Scientist: The surface this nanobody covers takes in a helix, neighbouring strands and nearby loops of SixA, a phosphohistidine phosphatase from a Nitrospirota bacterium.

The target sequence is: MLFLIQHGEAMSEAEHPERPLTPRGRAEVQYVAELLARSSMPRPRDIWHSGKRRAAETAHIMTQALAPAASVQAVEGLMPNDDVQPMAHRLCRASDDLMIVGHLPFLSRLTSLLVAGQEEPALVRFRMGGVVALDRENERWVIVAVVTPELVRLDM

The starting nanobody is: QVQLVESGGGSVQAGGSLRLSCAASGSTDDIEVYGWFRQAPGKEREGVAALLTEYGSTYYADSVKGRFTVSLDNAKNTVYLQMNSLKPEDTALYYCAANLKWVTFPPKPSSYDYWGQGTQVTVSA

Predicted structure:
């Protein structure tokens, strides 16, 4: 199982140069993580992120709430405008459950490449703090769930 | 101020293992990230591994992924680099580094303010 998550809402660069998550962004990621933790979906053994502060903080929330035993790593090639082909190739050889915390347009292009064999058009709408779950069945990648903060927040 | 002292270098045959240590002293509670770098003769210093102290997430260069493991013992303020399945290409002077502010990955030497003196690792064929 592959989980692709766009980092939670982050401060603007003007607010903070390192752009940590906002209080809202932290809460939204927490809600999504708790929903996934109550589900029967597999827990990722590894969590990869881009190394941007907002991505690392999102990965941390996911680790604590969903997968406390997961290995958490900053991985090259996950920046917003990086080429998706190397990562897609790497994922086709992977066999373990994995979460990737990243950015747009990278995650949208990666999803389209894995599912439909080309980077465009977009197949799903990512939201900050939202998760797209993919599975590989019979040599094909398929989308099995899309979970967004709006779907899990009861007090909005 | 932070001071870093590396140890554990040496000579080993290809396929062997070594464990490097980096003892940190001074303002260690302020350290945001530890990094391991290496420099082979005639080459530029390159980032090998890193560890974010608050979040526990790690980074590994592609050339060492699956073979090297970075870890932190907070009680001893010591960061380790476990190096397994060593290759002659891993021969280098290995440096421990630290920074008090967030750094971008992959790690660049210019992003780290504090450095050890280095420990030599030699891997023979």
């Amino acid at each position: 199982m592959l989980f692709l998550i766009q980092h939670g809402e982050a401060m603007s660069e003007a607010e903070h140069p390192e752009r940590p998550l906002t209080p809202r962004g932290r809460a939204e990621v927490q809600y999504v993580a708790e929903l996934l933790a109550r589900s029967s979906m597999p827990r990722p053994r590894d969590i990869w992120h881009s190394g941007k502060r907002r991505a690392a903080e999102t990965a941390h929330i996911m680790t604590q709430a969903l997968a406390p035993a997961a290995s958490v790593q900053a991985v090259e090639g996950l920046m917003p405008n990086d080429d998706v082909q190397p990562m897609a190739h790497r994922l086709c050889r992977a066999s373990d459950d994995l979460m990737i915390v990243g950015h747009l347009p990278f995650l949208s292009r990666l999803t389209s490449l894995l599912v439909a064999g080309q980077e465009e058009p977009a197949l799903v709408r990512f939201r900050m703090g939202g998760v797209v779950a993919l599975d590989r069945e019979n040599e094909r990648w398929v989308i099995v769930a899309v979970v967004t903060p709006e779907l899990v927040r009861l007090d909005m | 101020q932070v001071q870093l002292v590396e140890s554990g270098g040496g000579s080993v045959q290809a396929g062997g293992s070594l464990r490097l240590s980096c003892a940190a002293s001074g303002s260690t509670d302020d350290i945001e990230v530890y990094g391991w770098f290496r420099q082979a003769p005639g080459k530029e210093r390159e980032g090998v591994a890193a560890l974010l102290t608050e979040y526990g997430s790690t980074y590994y260069a592609d050339s060492v992924k699956g073979r090297f493991t970075v870890s932190l013992d907070n009680a001893k303020n010591t960061v380790y680099l476990q190096m397994n399945s060593l290759k002659p290409e891993d021969t280098a002077l290995y440096y421990c580094a630290a920074n008090l502010k967030w750094v971008t990955f992959p790690p660049k030497p210019s992003s780290y303010d504090y450095w050890g003196q280095g420990t030599q690792v030699t891997v023979s064929a």

Colleague: Structures and binding effects alike are computed, with nothing measured at the bench. Numbering is sequential along each chain and follows no antibody scheme. Each trial mutates the incumbent, the best design so far.

Scientist: Take Y55F+T58S+Y59N in CDR2. Y55 touches target E57 and H60, T58 pairs backbones with target V72 and A74, and Y59 lies against target A74 and E76. Which binds more strongly, variant or start?

Colleague: The start is predicted to, by far. The variant has no reliable placement, so its contacts can't tell us which mutation matters.

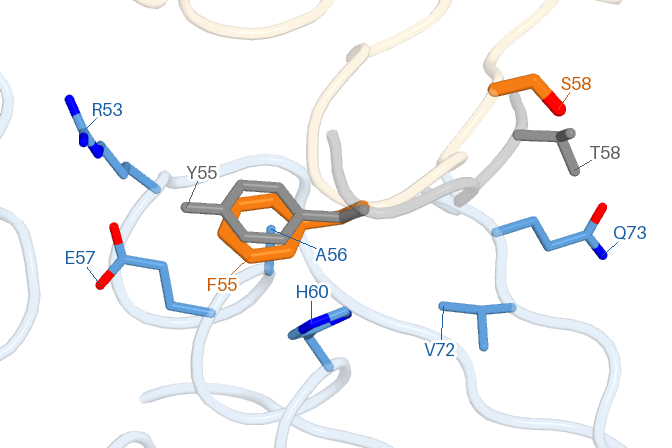
Y55F+T58S near target E57, H60 and V72, with old side chains gray, new ones orange and target residues blue. In every panel, a dashed line is a polar contact in that particular model; only those that persist from model to model count as bonds in the text.

Scientist: Suppose Y55H+P106Y were present, changing that same tyrosine and the CDR3 proline resting on target E76. Would this be a poorer binder?

Colleague: Yes, predicted to be far poorer, with no dependable pose. Histidine may be too polar or tyrosine too bulky, but neither is tested alone.

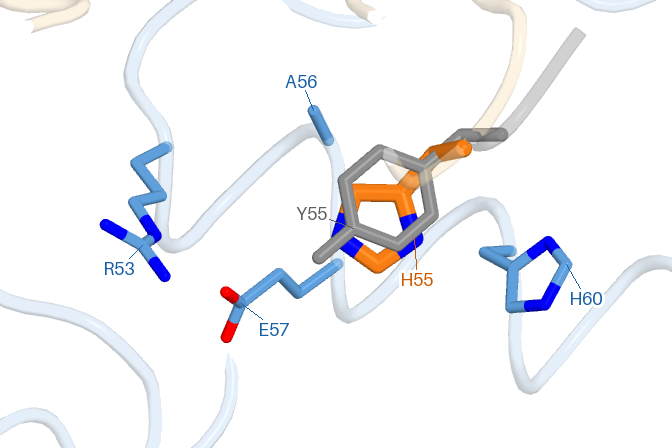
Y55H beside target R53, A56, E57 and H60.

Scientist: T58M+Y59N changes the residues along target V72, A74 and E76. Does it reduce affinity?

Colleague: Yes, predicted affinity drops sharply, and the binding geometry is uncertain. Asparagine may be too short to replace the tyrosine's packing and hydrogen bond to target E76, though methionine could contribute.

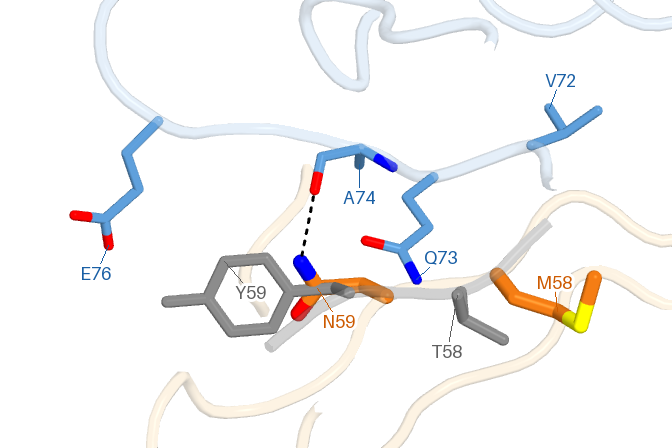
T58M+Y59N with target V72, Q73, A74 and E76.

Scientist: What's the likely effect of Y55F+F105A? Y55 hydrogen-bonds to target E57, and F105 in CDR3 covers target G51 and A74.

Colleague: Likely no real change, so the start stays. F55 nestles against target A56, E57 and H60, A105 only grazes the surface, and binder E54 gains a salt bridge to target R53. Gains and losses may cancel.

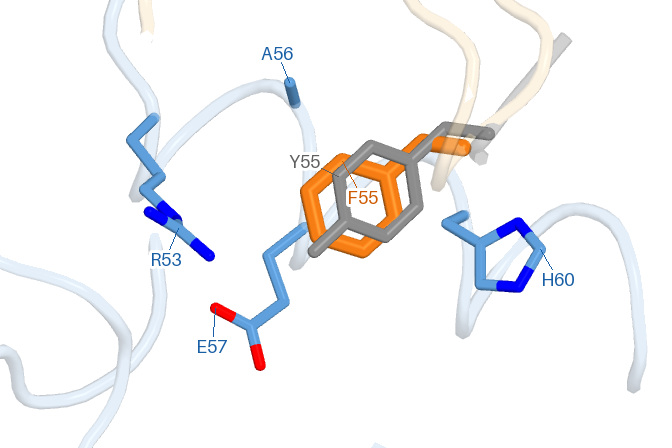
Y55F near target R53, A56, E57 and H60.

Scientist: Explain what Y55F+T104E does to binding. Y55 leans on the target helix, while T104 in CDR3 has no lasting contact.

Colleague: It enhances predicted binding, and both mutations carry forward. F55 again meets target A56, E57 and H60, and E104 forms a salt bridge with target K52. That charge pair plausibly helps, though neither mutation is isolated.

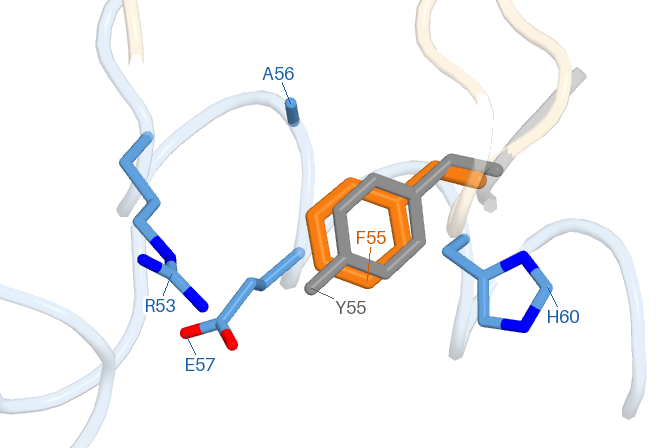
Y55F among target R53, A56, E57 and H60.

Scientist: Rank F55T+T58S+F105D against this incumbent. The old residues meet the target's helix, its strand, and its G51 and A74, respectively.

Colleague: The incumbent is predicted to bind far more strongly, and the variant finds no convincing pose. Trading two aromatic rings for small polar groups probably removes too much packing.

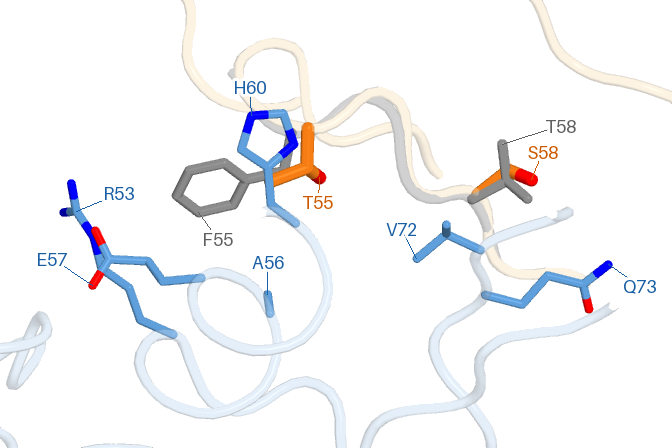
F55T+T58S laid onto the earlier design's pose, near target E57, H60 and V72.

Scientist: Suppose F55L+T58D replaced those same helix and strand contacts. Would binding suffer?

Colleague: Yes, it's predicted to weaken. L55 reaches target E57 and H60 but misses A56, and D58 keeps the backbone pairing with target A74 but loses V72. Binder S57 and Y59 lose packing too, suggesting that CDR2 loosens.

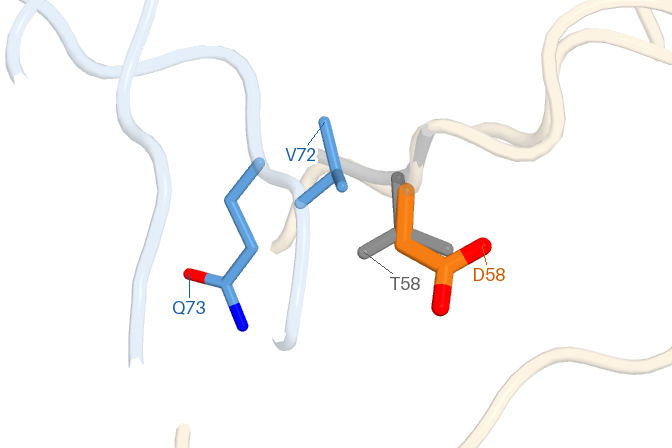
T58D beside target V72 and Q73.

Scientist: Does F105R+P106L+K108R reduce affinity? In CDR3, F105 covers target G51 and A74, P106 meets target E76, and K108 has no regular partner.

Colleague: Yes, the predicted loss is large, with no trustworthy pose to explain it. A charged arginine may suit the phenylalanine's site poorly, but that's conjecture.

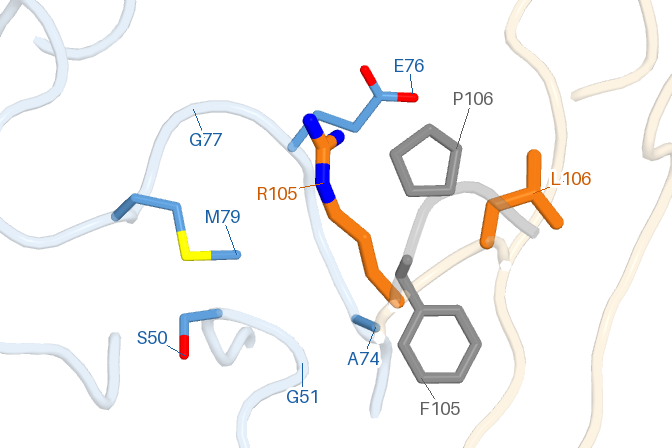
F105R+P106L laid onto the earlier design's pose, near target G51, A74 and E76.

Scientist: What's the likely effect of D29S+D30S? Neither CDR1 aspartate consistently touches the target.

Colleague: Likely no real change, and the incumbent stays. The serines don't engage the target either, which probably explains it. Binder D62 comes near the like-charged target E76, without evident net cost.

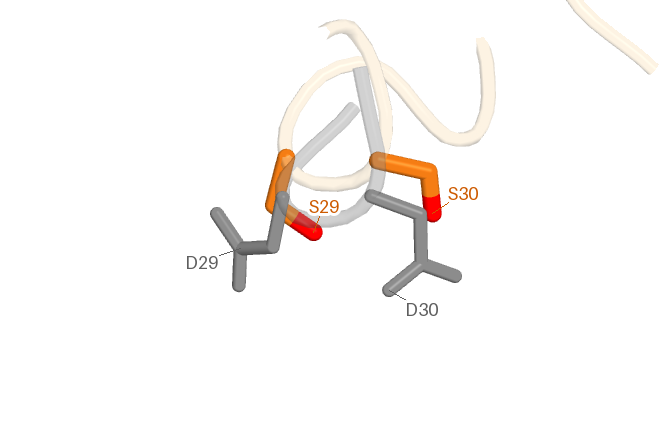
D29S+D30S, with no target residue close enough to draw.

Scientist: Explain what T58I+W102Y does. T58 pairs with the target strand. W102 in CDR3 lies against target E18, K52, R53 and A56 and hydrogen-bonds to the backbone of target G51.

Colleague: It impairs predicted binding. Both replacements keep those contacts, so the cause isn't obvious. Tyrosine's smaller ring may fill the site less well, and binder E32 now approaches target E18, which could repel it.

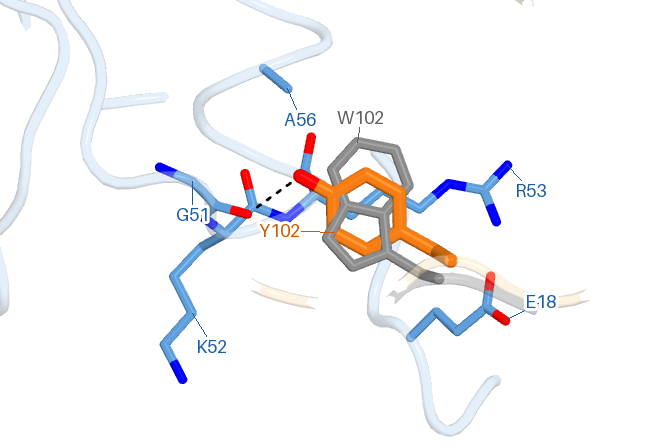
W102Y among target E18, G51, K52, R53 and A56.

Scientist: Rank W102Y+P106F against the incumbent. It replaces that tryptophan and the proline on target E76.

Colleague: The incumbent is predicted to bind more strongly. F106 spreads across the target around G51, A74 and M79, but Y102 retains only target R53, and F55 loses target A56. CDR3 seems to rearrange, with its new contacts failing to repay the losses.

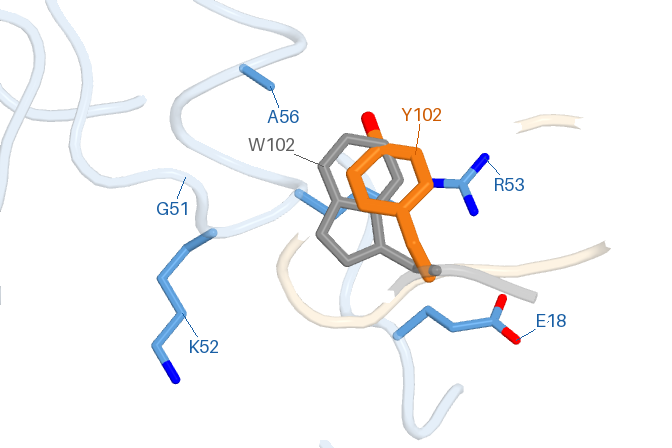
W102Y with target E18, G51, K52, R53 and A56.

Scientist: Suppose F55M+F105A+P106D were present, at the residues covering the target's helix, G51, A74 and E76. Would the binder be poorer?

Colleague: Yes, far poorer in the prediction, and its placement is unresolved. Two aromatic rings disappear, and aspartate may be repelled by target E76.

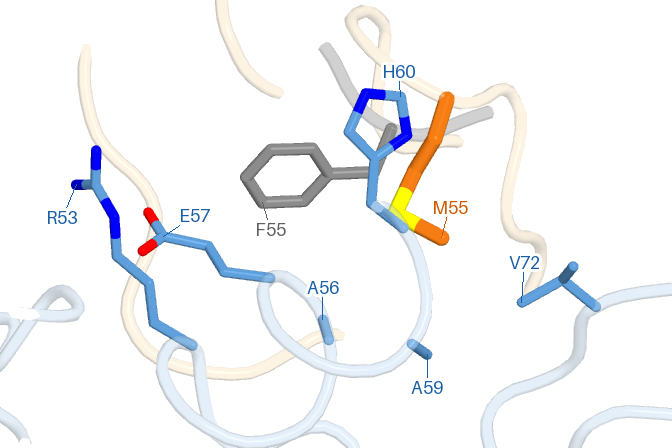
F55M near target A56, E57, A59 and H60.

Scientist: Does F55N+E104Y reduce affinity? F55 sits on the target helix, and E104 pairs with target K52.

Colleague: Yes, predicted affinity falls steeply, with no credible pose. Giving up both the ring on the helix and the salt bridge is a plausible cause.

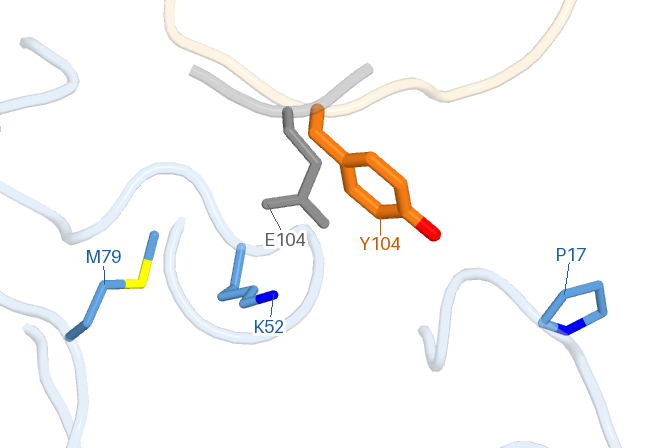
E104Y laid onto the earlier design's pose, near target P17, K52 and M79.

Scientist: What's the likely effect of D29S+L52I? D29 has no stable contact, and L52 in CDR2 just brushes target H49 and A56.

Colleague: A predicted gain in binding, making this the incumbent. S29 remains unengaged and I52 brushes the same residues, so the contacts don't explain the improvement.

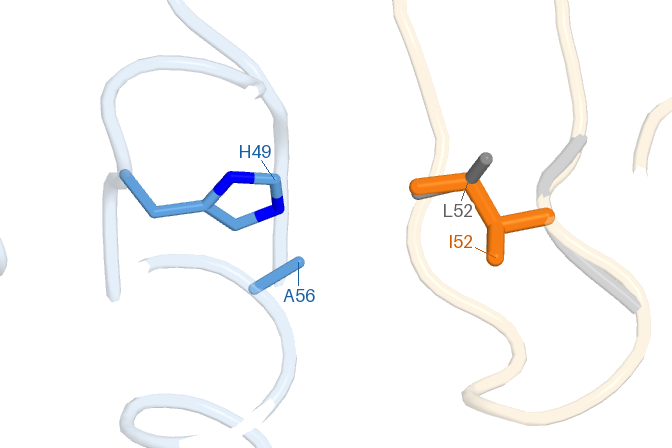
L52I beside target H49 and A56.

Scientist: Explain what I52L+P107G+K108R does. I52 skims target H49 and A56, while P107 and K108 in CDR3 have no persistent partners.

Colleague: It enhances predicted binding, and all three carry forward, restoring L52. R108 forms a salt bridge with target E76 as binder Y59 lets go of target A74 and E76. Binder F55 and T58 add hydrogen bonds to target H60 and V72, respectively. Glycine may free the loop to position arginine, but their shares are unknown, and K108R also appears in an earlier, far poorer variant.

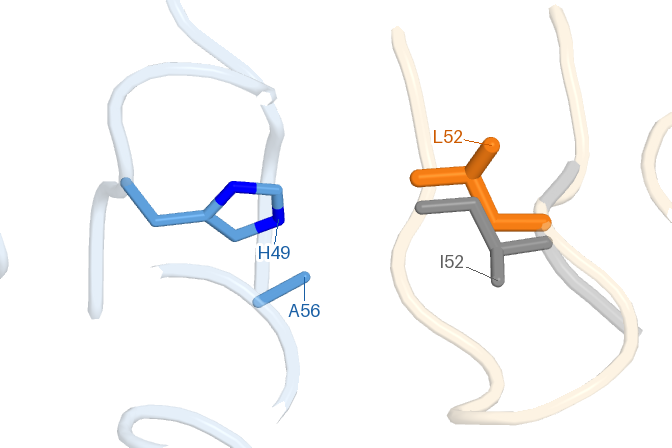
I52L beside target H49 and A56.

Scientist: Rank K101Y+W102E+E104D against this incumbent. In CDR3, K101 grazes target E18, W102 fills the site beside it, and E104 meets target G51 and K52.

Colleague: The incumbent is predicted to be far stronger, and the variant can't be placed reliably. Glutamate probably can't replace tryptophan's broad face, especially beside the acidic target E18, though the other mutations may matter.

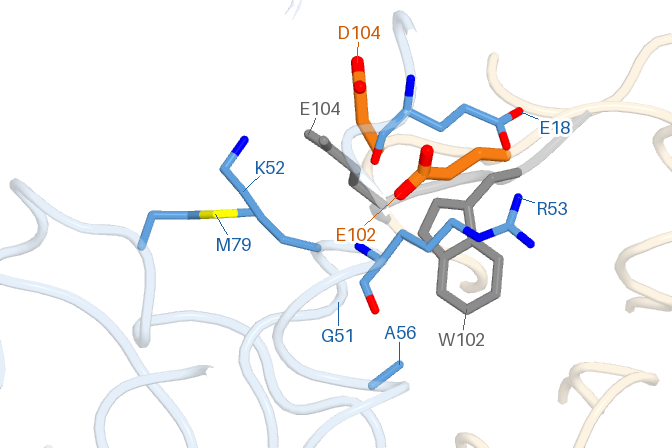
W102E+E104D laid onto the earlier design's pose, near target E18, K52 and R53.

Scientist: Suppose F55Q+T58H were present, where F55 covers target A56, E57 and H60 and T58 bonds to target V72 and A74. Would binding be poorer?

Colleague: Yes, it's expected to be much poorer, with no clear pose. Glutamine may pack less well than the ring, and histidine may fit the strand badly.

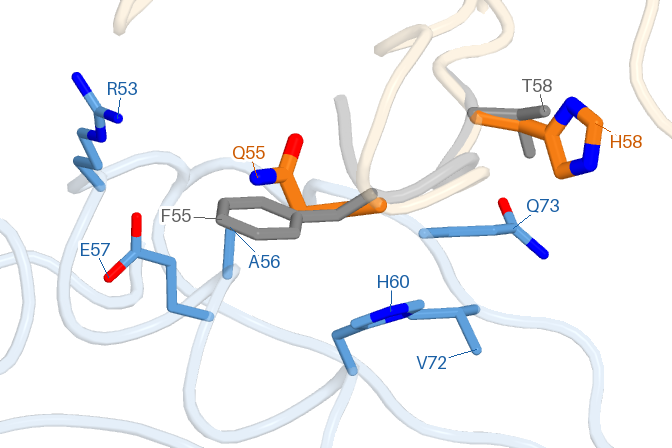
F55Q+T58H near target A56, E57, H60 and V72.

Scientist: Does E104L+F105Y reduce affinity? E104 pairs with target K52, and F105 now rests on target E76 and M79.

Colleague: Yes, the computed loss is large, and no firm pose emerges. Leucine can't form the salt bridge, and tyrosine's hydroxyl may be awkward to bury. Either could be responsible.

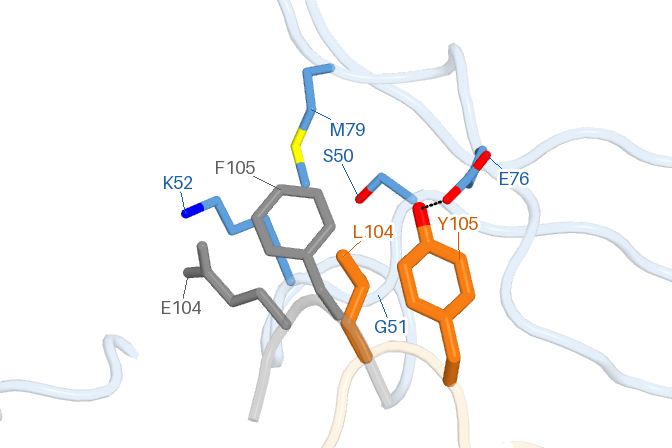
E104L+F105Y near target G51, K52, E76 and M79.

Scientist: Which design is best overall?

Colleague: The incumbent, carrying D29S+Y55F+T104E+P107G+K108R. It's predicted to bind far better than the start, with a confidently modelled interface.

Its sequence is: QVQLVESGGGSVQAGGSLRLSCAASGSTSDIEVYGWFRQAPGKEREGVAALLTEFGSTYYADSVKGRFTVSLDNAKNTVYLQMNSLKPEDTALYYCAANLKWVEFPGRPSSYDYWGQGTQVTVSA

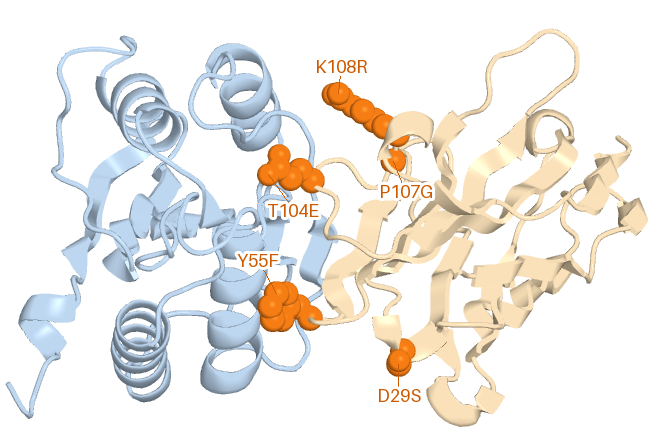
The whole final complex, with the target pale blue, the binder pale orange and side chains that differ from the start as orange spheres.

Scientist: So what does this target want from a binder?

Colleague: The predictions favor aromatic packing flanked by complementary charges. In CDR2, that means phenylalanine at 55 against target A56, E57 and H60, with tyrosine also workable, and threonine at 58 pairing backbones with target V72 and A74. In CDR3, they favor tryptophan at 102 among target E18, K52, R53 and A56. Around these, binder E54 and E104 pair with target R53 and K52, while binder R108, following a flexible glycine, reaches target E76.

They also favor keeping binder F105 and P106, although alanine at 105 is tolerated in one combination. They argue against small or polar replacements at 55, losing the glutamate at 104, and replacing T58, W102 or P106. Every variant with such a change fares worse, but each carries other mutations too, so these cautions remain inferences.